Antibody Fv variants against a gammaproteobacterial 2Fe-2S cluster-containing protein

The antibody Fv covered a surface made mostly of loops on its target, a 2Fe-2S cluster-containing protein from Gammaproteobacteria. The site comprised a cysteine-rich loop, a second loop bearing hydrophobic side chains, and two oppositely charged residues on strands. All structures and effects on binding were computed with a model, not measured.

Target sequence: MKIHLIQRQITLDFDNQTSLLNFLEQHQIHHEYQCRSGYCGSCRVKIKKGKVSYADAPLAFIQPDEILLCCCRVESDLEIEL

Starting Fv: VH: EVQLVQSGAEVKKPGESLKISCKGSGYTSTYFYIGWVRQMPGKGLEWMGIIEMYRLISRYSPSFQGQVTISADKSITTAYLQWSSLKASDTAMYYCARIEFTSEKVTIYWGQGTLVTVSS VL: DIVMTQTPLSSPVTLGQPASISCRSSQSLLEFRGDLMLSWLQQRPGQPPRLLIYKASNLDSGVPDRFSGSGAGTDFTLKISRVEAEDVGVYYCMQLHKSPFTFGGGTKVEIK

Computed backbone of the complex, before any changes:
Amino acid sequence: MKIHLIQRQITLDFDNQTSLLNFLEQHQIHHEYQCRSGYCGSCRVKIKKGKVSYADAPLAFIQPDEILLCCCRVESDLEIEL
Amino acid sequence: EVQLVQSGAEVKKPGESLKISCKGSGYTSTYFYIGWVRQMPGKGLEWMGIIEMYRLISRYSPSFQGQVTISADKSITTAYLQWSSLKASDTAMYYCARIEFTSEKVTIYWGQGTLVTVSS
Amino acid sequence: DIVMTQTPLSSPVTLGQPASISCRSSQSLLEFRGDLMLSWLQQRPGQPPRLLIYKASNLDSGVPDRFSGSGAGTDFTLKISRVEAEDVGVYYCMQLHKSPFTFGGGTKVEIK
Repeated sequence: MKIHLIQRQITLDFDNQTSLLNFLEQHQIHHEYQCRSGYCGSCRVKIKKGKVSYADAPLAFIQPDEILLCCCRVESDLEIEL
Repeated sequence: EVQLVQSGAEVKKPGESLKISCKGSGYTSTYFYIGWVRQMPGKGLEWMGIIEMYRLISRYSPSFQGQVTISADKSITTAYLQWSSLKASDTAMYYCARIEFTSEKVTIYWGQGTLVTVSS
Repeated sequence: DIVMTQTPLSSPVTLGQPASISCRSSQSLLEFRGDLMLSWLQQRPGQPPRLLIYKASNLDSGVPDRFSGSGAGTDFTLKISRVEAEDVGVYYCMQLHKSPFTFGGGTKVEIK
């Protein structure tokens, strides 16, 4: 699946073999986090397009245009405001 | 140091409204929750609900949904527990708890409790 | 909701002897990163609860090392290696895996 980072104007190939947060870190893209498990909500990011899922419903409240980088599973190509 | 200070004990009559408070200080993170816990006389702890302080969104245990309101004022770091019409069965000690999740640990800080007595 | 079942209800213990408290959950408390989201609380007479152990086995800051926690999936244990007078109170397990959070029924530890 394609992950497009809007602010950075780059597109990366992602396969859900690690968290999106870890994947971005491996590409030297560092984002805020606190818990890495969907409890605190500090890894929220806005998206313009795409869908994700969560193995367990996050404790943190997520608006329709937001995802949690640390615990989401990518279900389509994404456009992330990063 | 994180501290939670709750409002003082209350003696009320059935049908009256009540709003109790939980004021926090000494914050080390902006991402935390305030939960409310009921302890009826001689009984165990019951989870009532939680508010996410970042979004000010509340969630309730099913038995408390529609029975109380959990809210907060972010500008004074205070959470509230509120009844529109008290019942004698609301007589209990009420604790607030601040819960913080990090990758390393879970931290829980407790208020001193607010005793609510509801009797005719 | 995740049901927490705690045994025994009461644990009278001779000073200096061990105590063991069991907690079972109706669902696994293992979250996707591998942490067990189970906490142990102590409530001394007339006091608010106090966090003892988080993530099943980690002592909170300032908790004496005579306390220990262990567990897997749905079965958890709190142990006090040598009960002291200050350990009198009620102990609760609390799951923080899924909303709403839930407590065990409590175990009263008392000196006999």

Binder residues carry the prefix H: (heavy chain) or L: (light chain), and target residues have none. Numbering is sequential along each chain and follows no antibody scheme. Each round was made from, and compared with, the best design so far, called the template.

Round 1. Aspartate was put in place of H:Ser103, a CDR-H3 residue whose backbone hydrogen-bonded to that of Gln34. Predicted affinity rose, and the variant became the template. The aspartate kept the backbone bond, lay against Arg36 and formed a salt bridge with it. This charge pairing probably accounted for the gain.

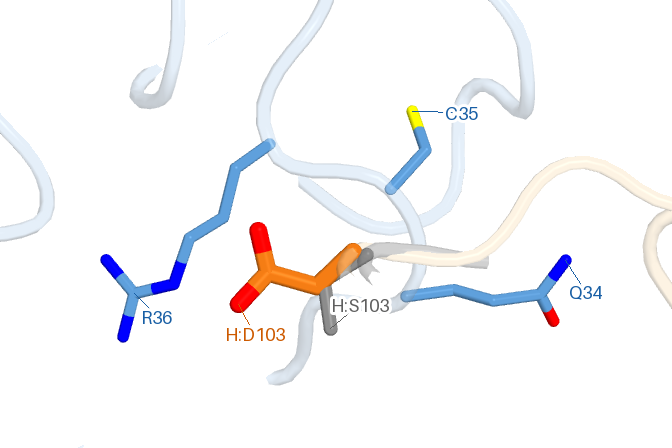
Aspartate (orange) in place of H:Ser103 (gray), with target residues Gln34, Cys35 and Arg36 in blue. Only one of the repeated predictions is pictured each time, with dashes for its possible hydrogen bonds; the text counts only contacts that most of the models share.

Round 2. Arginine was tried in place of H:Glu52 in CDR-H2, which formed a salt bridge with Arg44 and a hydrogen bond to the Phe61 backbone. By the model, the variant was far less likely to bind. The arginine reached Cys40 and touched Phe61, but it set a positive charge beside Arg44, presumably turning attraction into repulsion.

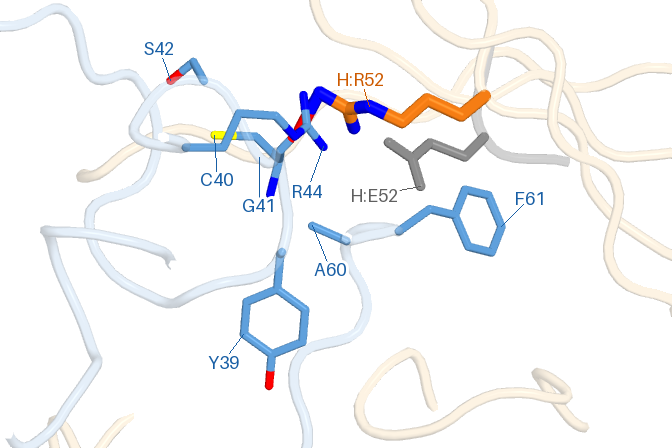
Arginine in place of H:Glu52, with Cys40, Arg44 and Phe61.

Round 3. Leucine went in place of H:Ile57, which rested against Phe61. Predicted affinity rose, and the mutation was kept. Leucine met the same ring, and H:Glu52 and H:Arg59 now packed against it too, suggesting that the differently branched side chain allowed CDR-H2 a closer fit around Phe61.

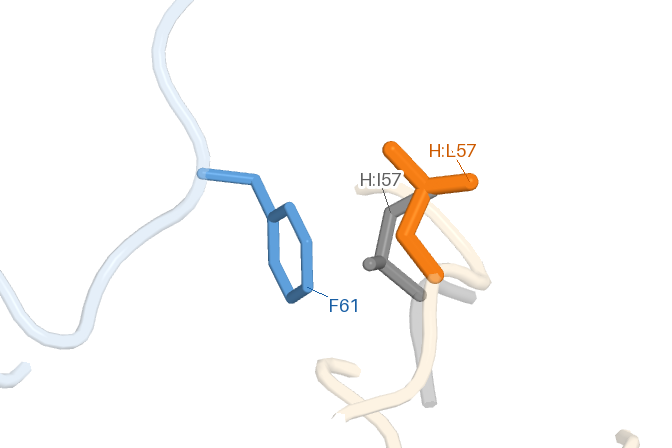
Leucine in place of H:Ile57, with Phe61.

Round 4. Valine was placed at H:Tyr31 in CDR-H1. The tyrosine hydrogen-bonded to Glu32, lay across Glu32, Gly41 and Ser42, and bonded to Gln34 through its backbone. Predicted affinity fell. Valine kept the backbone bond and touched Gln34 and Cys40, but apparently could not replace the broad ring and its hydroxyl.

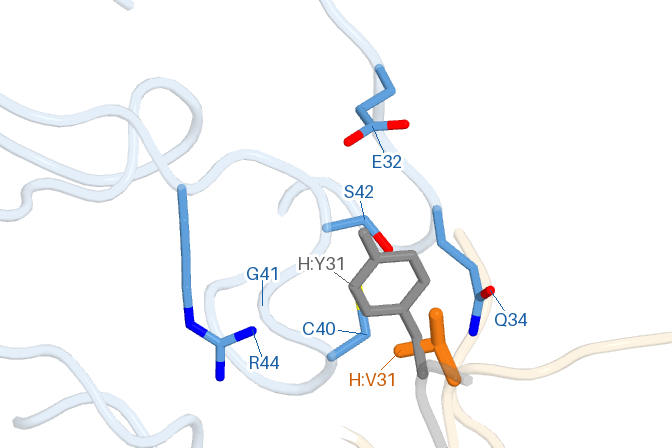
Valine in place of H:Tyr31, with Glu32, Gln34, Cys40, Gly41 and Ser42.

Round 5. Aspartates were put in place of both H:Tyr31, which covered Glu32, Gly41 and Ser42, and H:Glu52, the partner of Arg44 and Phe61. Predicted affinity fell sharply. H:Asp31 hydrogen-bonded to Ser42 but lacked the ring's packing, while H:Asp52 kept the salt bridge and lost the bond to the Phe61 backbone. This round alone could not apportion the effect.

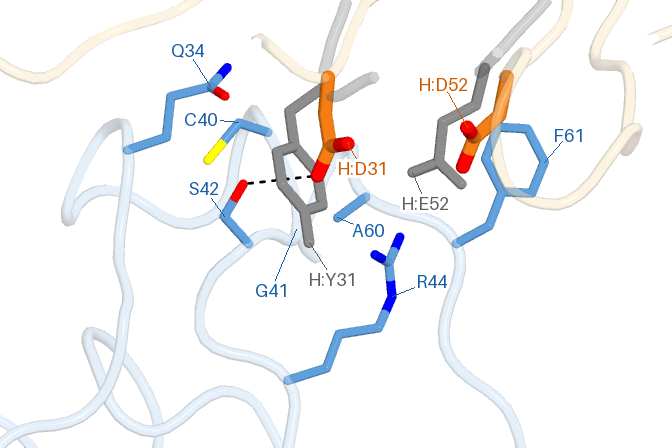
Aspartates in place of H:Tyr31 and H:Glu52, with Gln34, Ser42, Arg44 and Phe61.

Round 6. Arginine was tested in place of H:Ile50, a CDR-H2 residue in contact with Leu59. The model rated this variant less likely to bind. The arginine hydrogen-bonded to the Leu59 backbone, while H:Arg59 lost its own bond there. A polar contact seemed a poor exchange for hydrophobic packing on the leucine.

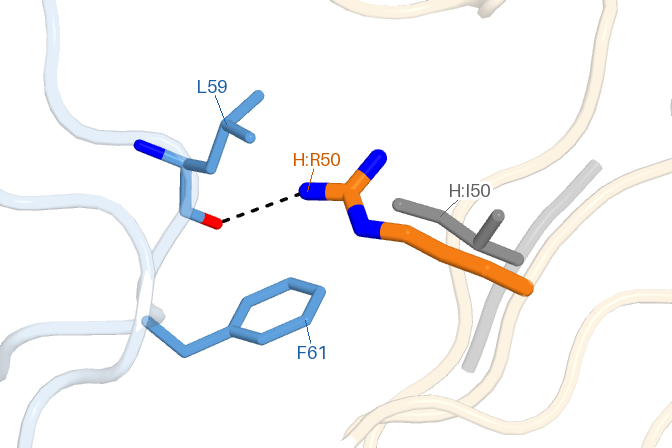
Arginine in place of H:Ile50, with Leu59 and Phe61.

Round 7. Lysine in place of H:Arg55 was combined with aspartate in place of L:Glu31. The arginine had paired with Glu66 and touched Phe61, close to the like charge of Arg44, and the glutamate had hydrogen-bonded to Ser37. Predicted affinity rose, and both mutations entered the template. H:Lys55 kept the arginine's contacts and added packing against Arg44, L:Asp31 bonded to Tyr39 instead of Ser37, and L:Arg33 gained a bond to the Arg36 backbone. Either mutation, or both, could have been responsible.

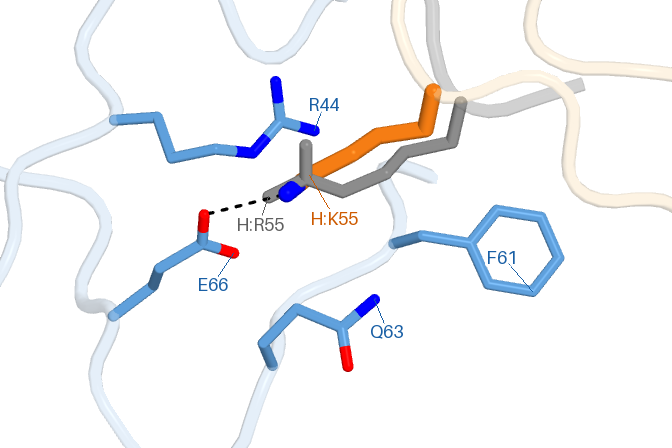
Lysine in place of H:Arg55, with Arg44, Phe61, Gln63 and Glu66.

Round 8. Asparagine went in place of H:Ile50, which sat against Leu59. The result was a fall in predicted affinity. Asparagine made no stable contact with the target. Together with round 6, this pointed to a preference for a nonpolar side chain beside Leu59.

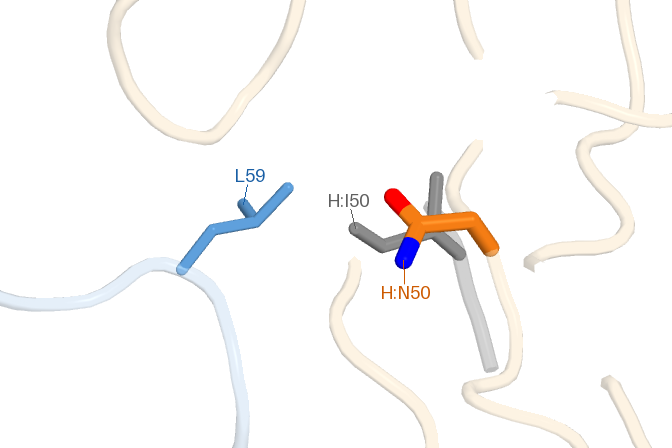
Asparagine in place of H:Ile50, with Leu59.

Round 9. Glutamate was put in place of H:Lys55, which paired with Glu66 and lay against Arg44 and Phe61. Binding became less likely, by the model. The glutamate gained a salt bridge with Arg44, but it left Phe61 and faced the like charge of Glu66. Complementing Glu66 appeared to matter more here, perhaps because H:Glu52 already paired with Arg44.

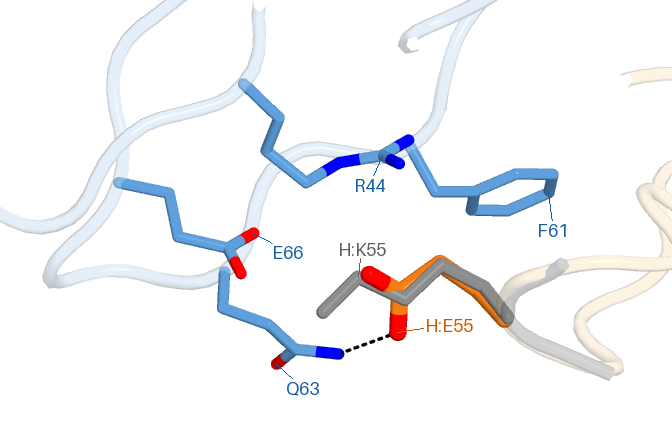
Glutamate in place of H:Lys55, with Arg44, Phe61 and Glu66.

Round 10. Aspartate was tried in place of L:Arg33 in CDR-L1, which lay along Arg36 and Ser37 and hydrogen-bonded to the Arg36 backbone. Predicted affinity fell. The aspartate bonded only to Ser37 and formed no salt bridge with Arg36. Despite its complementary charge, it was probably too short to preserve the arginine's contacts.

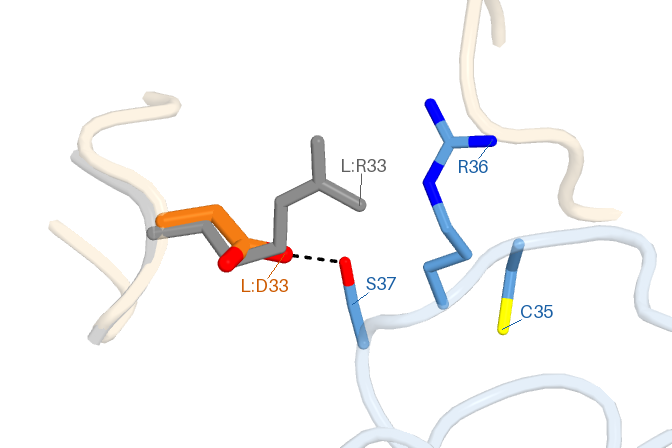
Aspartate in place of L:Arg33, with Cys35, Arg36 and Ser37.

Round 11. Asparagine was tested in place of H:Phe101 in CDR-H3, whose ring touched Tyr39 and Leu59 and whose backbone bonded to Gln34. A large fall in predicted affinity followed. Asparagine retained the Gln34 and Tyr39 contacts but lost Leu59, and CDR-L1 lost hydrogen bonds to Arg36, Tyr39 and Asp56. The ring likely served as a hydrophobic bridge between the two target loops.

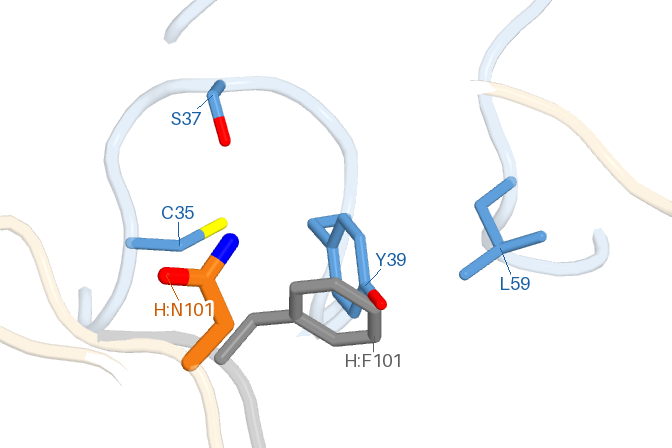
Asparagine in place of H:Phe101, with Tyr39 and Leu59.

Round 12. Leucine went in place of L:Arg33, the neighbour of Arg36 and Ser37. This variant was less likely to bind, by the model. Leucine touched only Ser37. An acidic and a hydrophobic replacement had now both given up Arg36, suggesting that reaching that residue was what favored arginine.

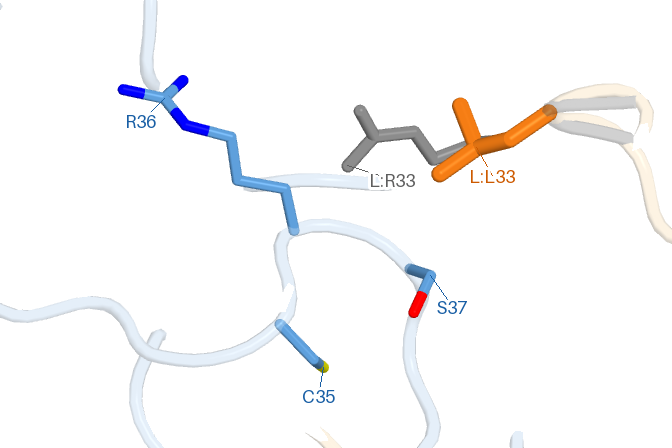
Leucine in place of L:Arg33, with Cys35, Arg36 and Ser37.

Round 13. Lysine in place of H:Tyr31 was paired with phenylalanine in place of H:Tyr33. The first tyrosine covered Glu32, Gly41 and Ser42, while the second touched Tyr39 and Leu59 and hydrogen-bonded to the backbones of Tyr39 and Ala60. Predicted affinity fell. H:Lys31 formed a salt bridge with Glu32 but lost the ring's packing, and H:Phe33 kept its packing but had no hydroxyl for the backbone bonds. Either loss may have contributed.

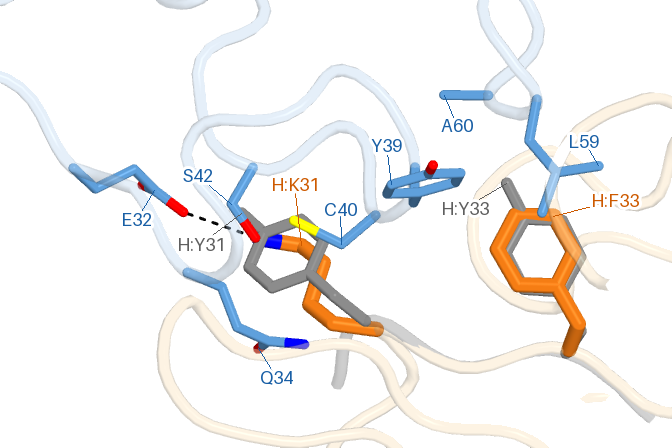
Lysine in place of H:Tyr31 and phenylalanine in place of H:Tyr33, with Glu32, Tyr39, Leu59 and Ala60.

Round 14. Aspartate alone was put in place of H:Glu52, which paired with Arg44, touched Ala60 and Phe61, and bonded to the Phe61 backbone. Predicted affinity was essentially unchanged, and the template was retained. The shorter acid lost the backbone bond and the Ala60 contact but kept the salt bridge, so charge seemed to be the main requirement. This also implicated H:Asp31 in the fall in round 5, although that round used an earlier template.

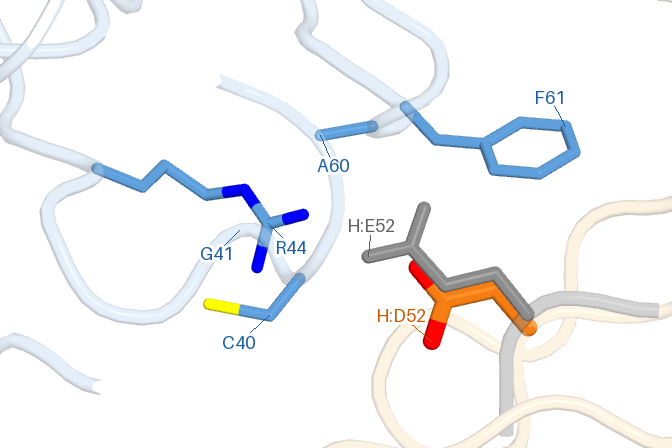
Aspartate in place of H:Glu52, with Arg44, Ala60 and Phe61.

Round 15. Tryptophan was tried in place of H:Arg59, which hydrogen-bonded to the Leu59 backbone and leaned on Phe61. The model judged binding less likely. Tryptophan made the same contacts, and the only loss was the packing of H:Glu52 against Ala60. The contacts did not clearly explain the result.

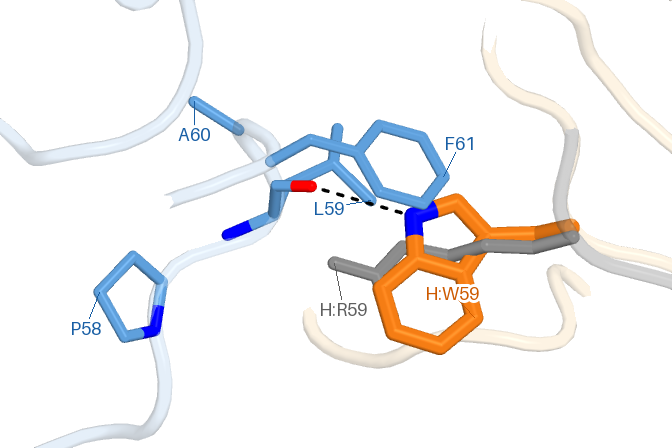
Tryptophan in place of H:Arg59, with Pro58, Leu59, Ala60 and Phe61.

Round 16. Aspartates went in place of H:Glu52 and H:Lys55, the salt-bridge partners of Arg44 and Glu66 respectively, both of which also touched Phe61. Predicted affinity fell steeply. H:Asp52 still paired with Arg44, but H:Asp55 only grazed Arg44 and Phe61 and had no bridge to Glu66. Since H:Asp52 alone had been tolerated, the fall probably came from adding the acid at position 55, in line with round 9.

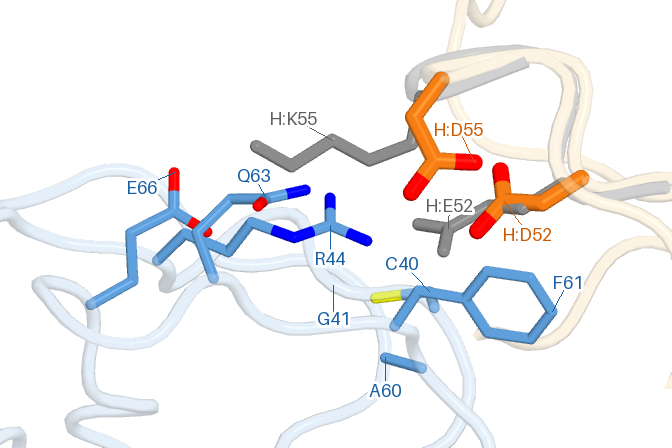
Aspartates in place of H:Glu52 and H:Lys55, with Arg44, Phe61 and Glu66.

Round 17. Serine was tested in place of L:Asp31, which hydrogen-bonded to Tyr39. Predicted affinity rose, and the mutation was kept. The serine rested against Tyr39, L:His97 gained a hydrogen bond to that residue, and L:Lys98 packed against Asp56, although L:Phe32 and L:Arg33 lost some contacts. A small, uncharged side chain may have let CDR-L3 settle more favorably against the target.

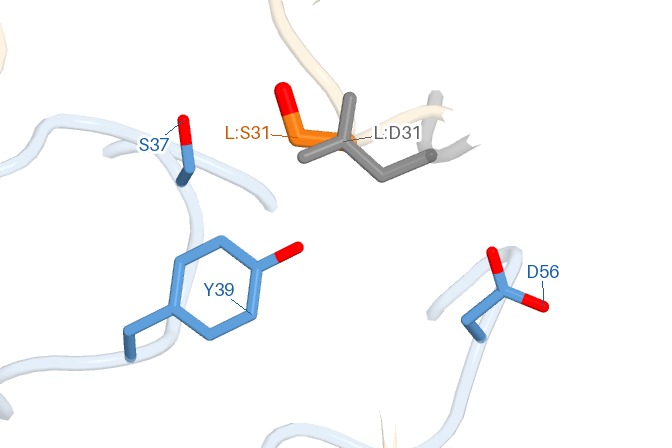
Serine in place of L:Asp31, with Ser37, Tyr39 and Asp56.

The variant from round 17 ranked highest and was, by the model, far more likely to bind than the starting Fv. It carried lysine in place of H:Arg55, leucine in place of H:Ile57, aspartate in place of H:Ser103 and serine in place of L:Glu31. Its interface was predicted with confidence.

Final Fv: VH: EVQLVQSGAEVKKPGESLKISCKGSGYTSTYFYIGWVRQMPGKGLEWMGIIEMYKLLSRYSPSFQGQVTISADKSITTAYLQWSSLKASDTAMYYCARIEFTDEKVTIYWGQGTLVTVSS VL: DIVMTQTPLSSPVTLGQPASISCRSSQSLLSFRGDLMLSWLQQRPGQPPRLLIYKASNLDSGVPDRFSGSGAGTDFTLKISRVEAEDVGVYYCMQLHKSPFTFGGGTKVEIK

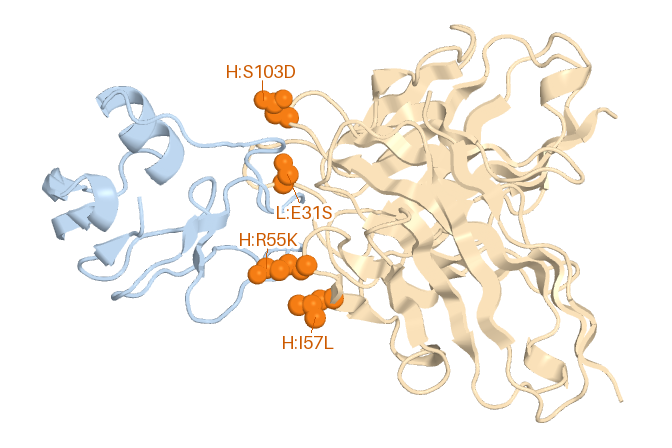
The whole final complex, with the target in pale blue, the binder in pale orange and the side chains that differ from the start as orange spheres.

Overall, the predictions favored a binder that covered Tyr39, Leu59 and Phe61 with aromatic or aliphatic side chains: H:Phe101 spanning Tyr39 and Leu59, H:Ile50 on Leu59 and H:Leu57 on Phe61. They also favored H:Tyr31 across Glu32, Gly41 and Ser42, and the small, neutral L:Ser31 beside Tyr39. Around these, the preferred charges were an acid at H:103 for Arg36, an acid of either length at H:52 for Arg44, and a base at H:55 for Glu66. Arginine outranked the alternatives tried at L:33 and H:59. The changes to avoid, by the model, were reversed charges at H:52 or H:55, polar residues at H:50 or H:101, loss of the ring at H:31 and shorter side chains at L:33.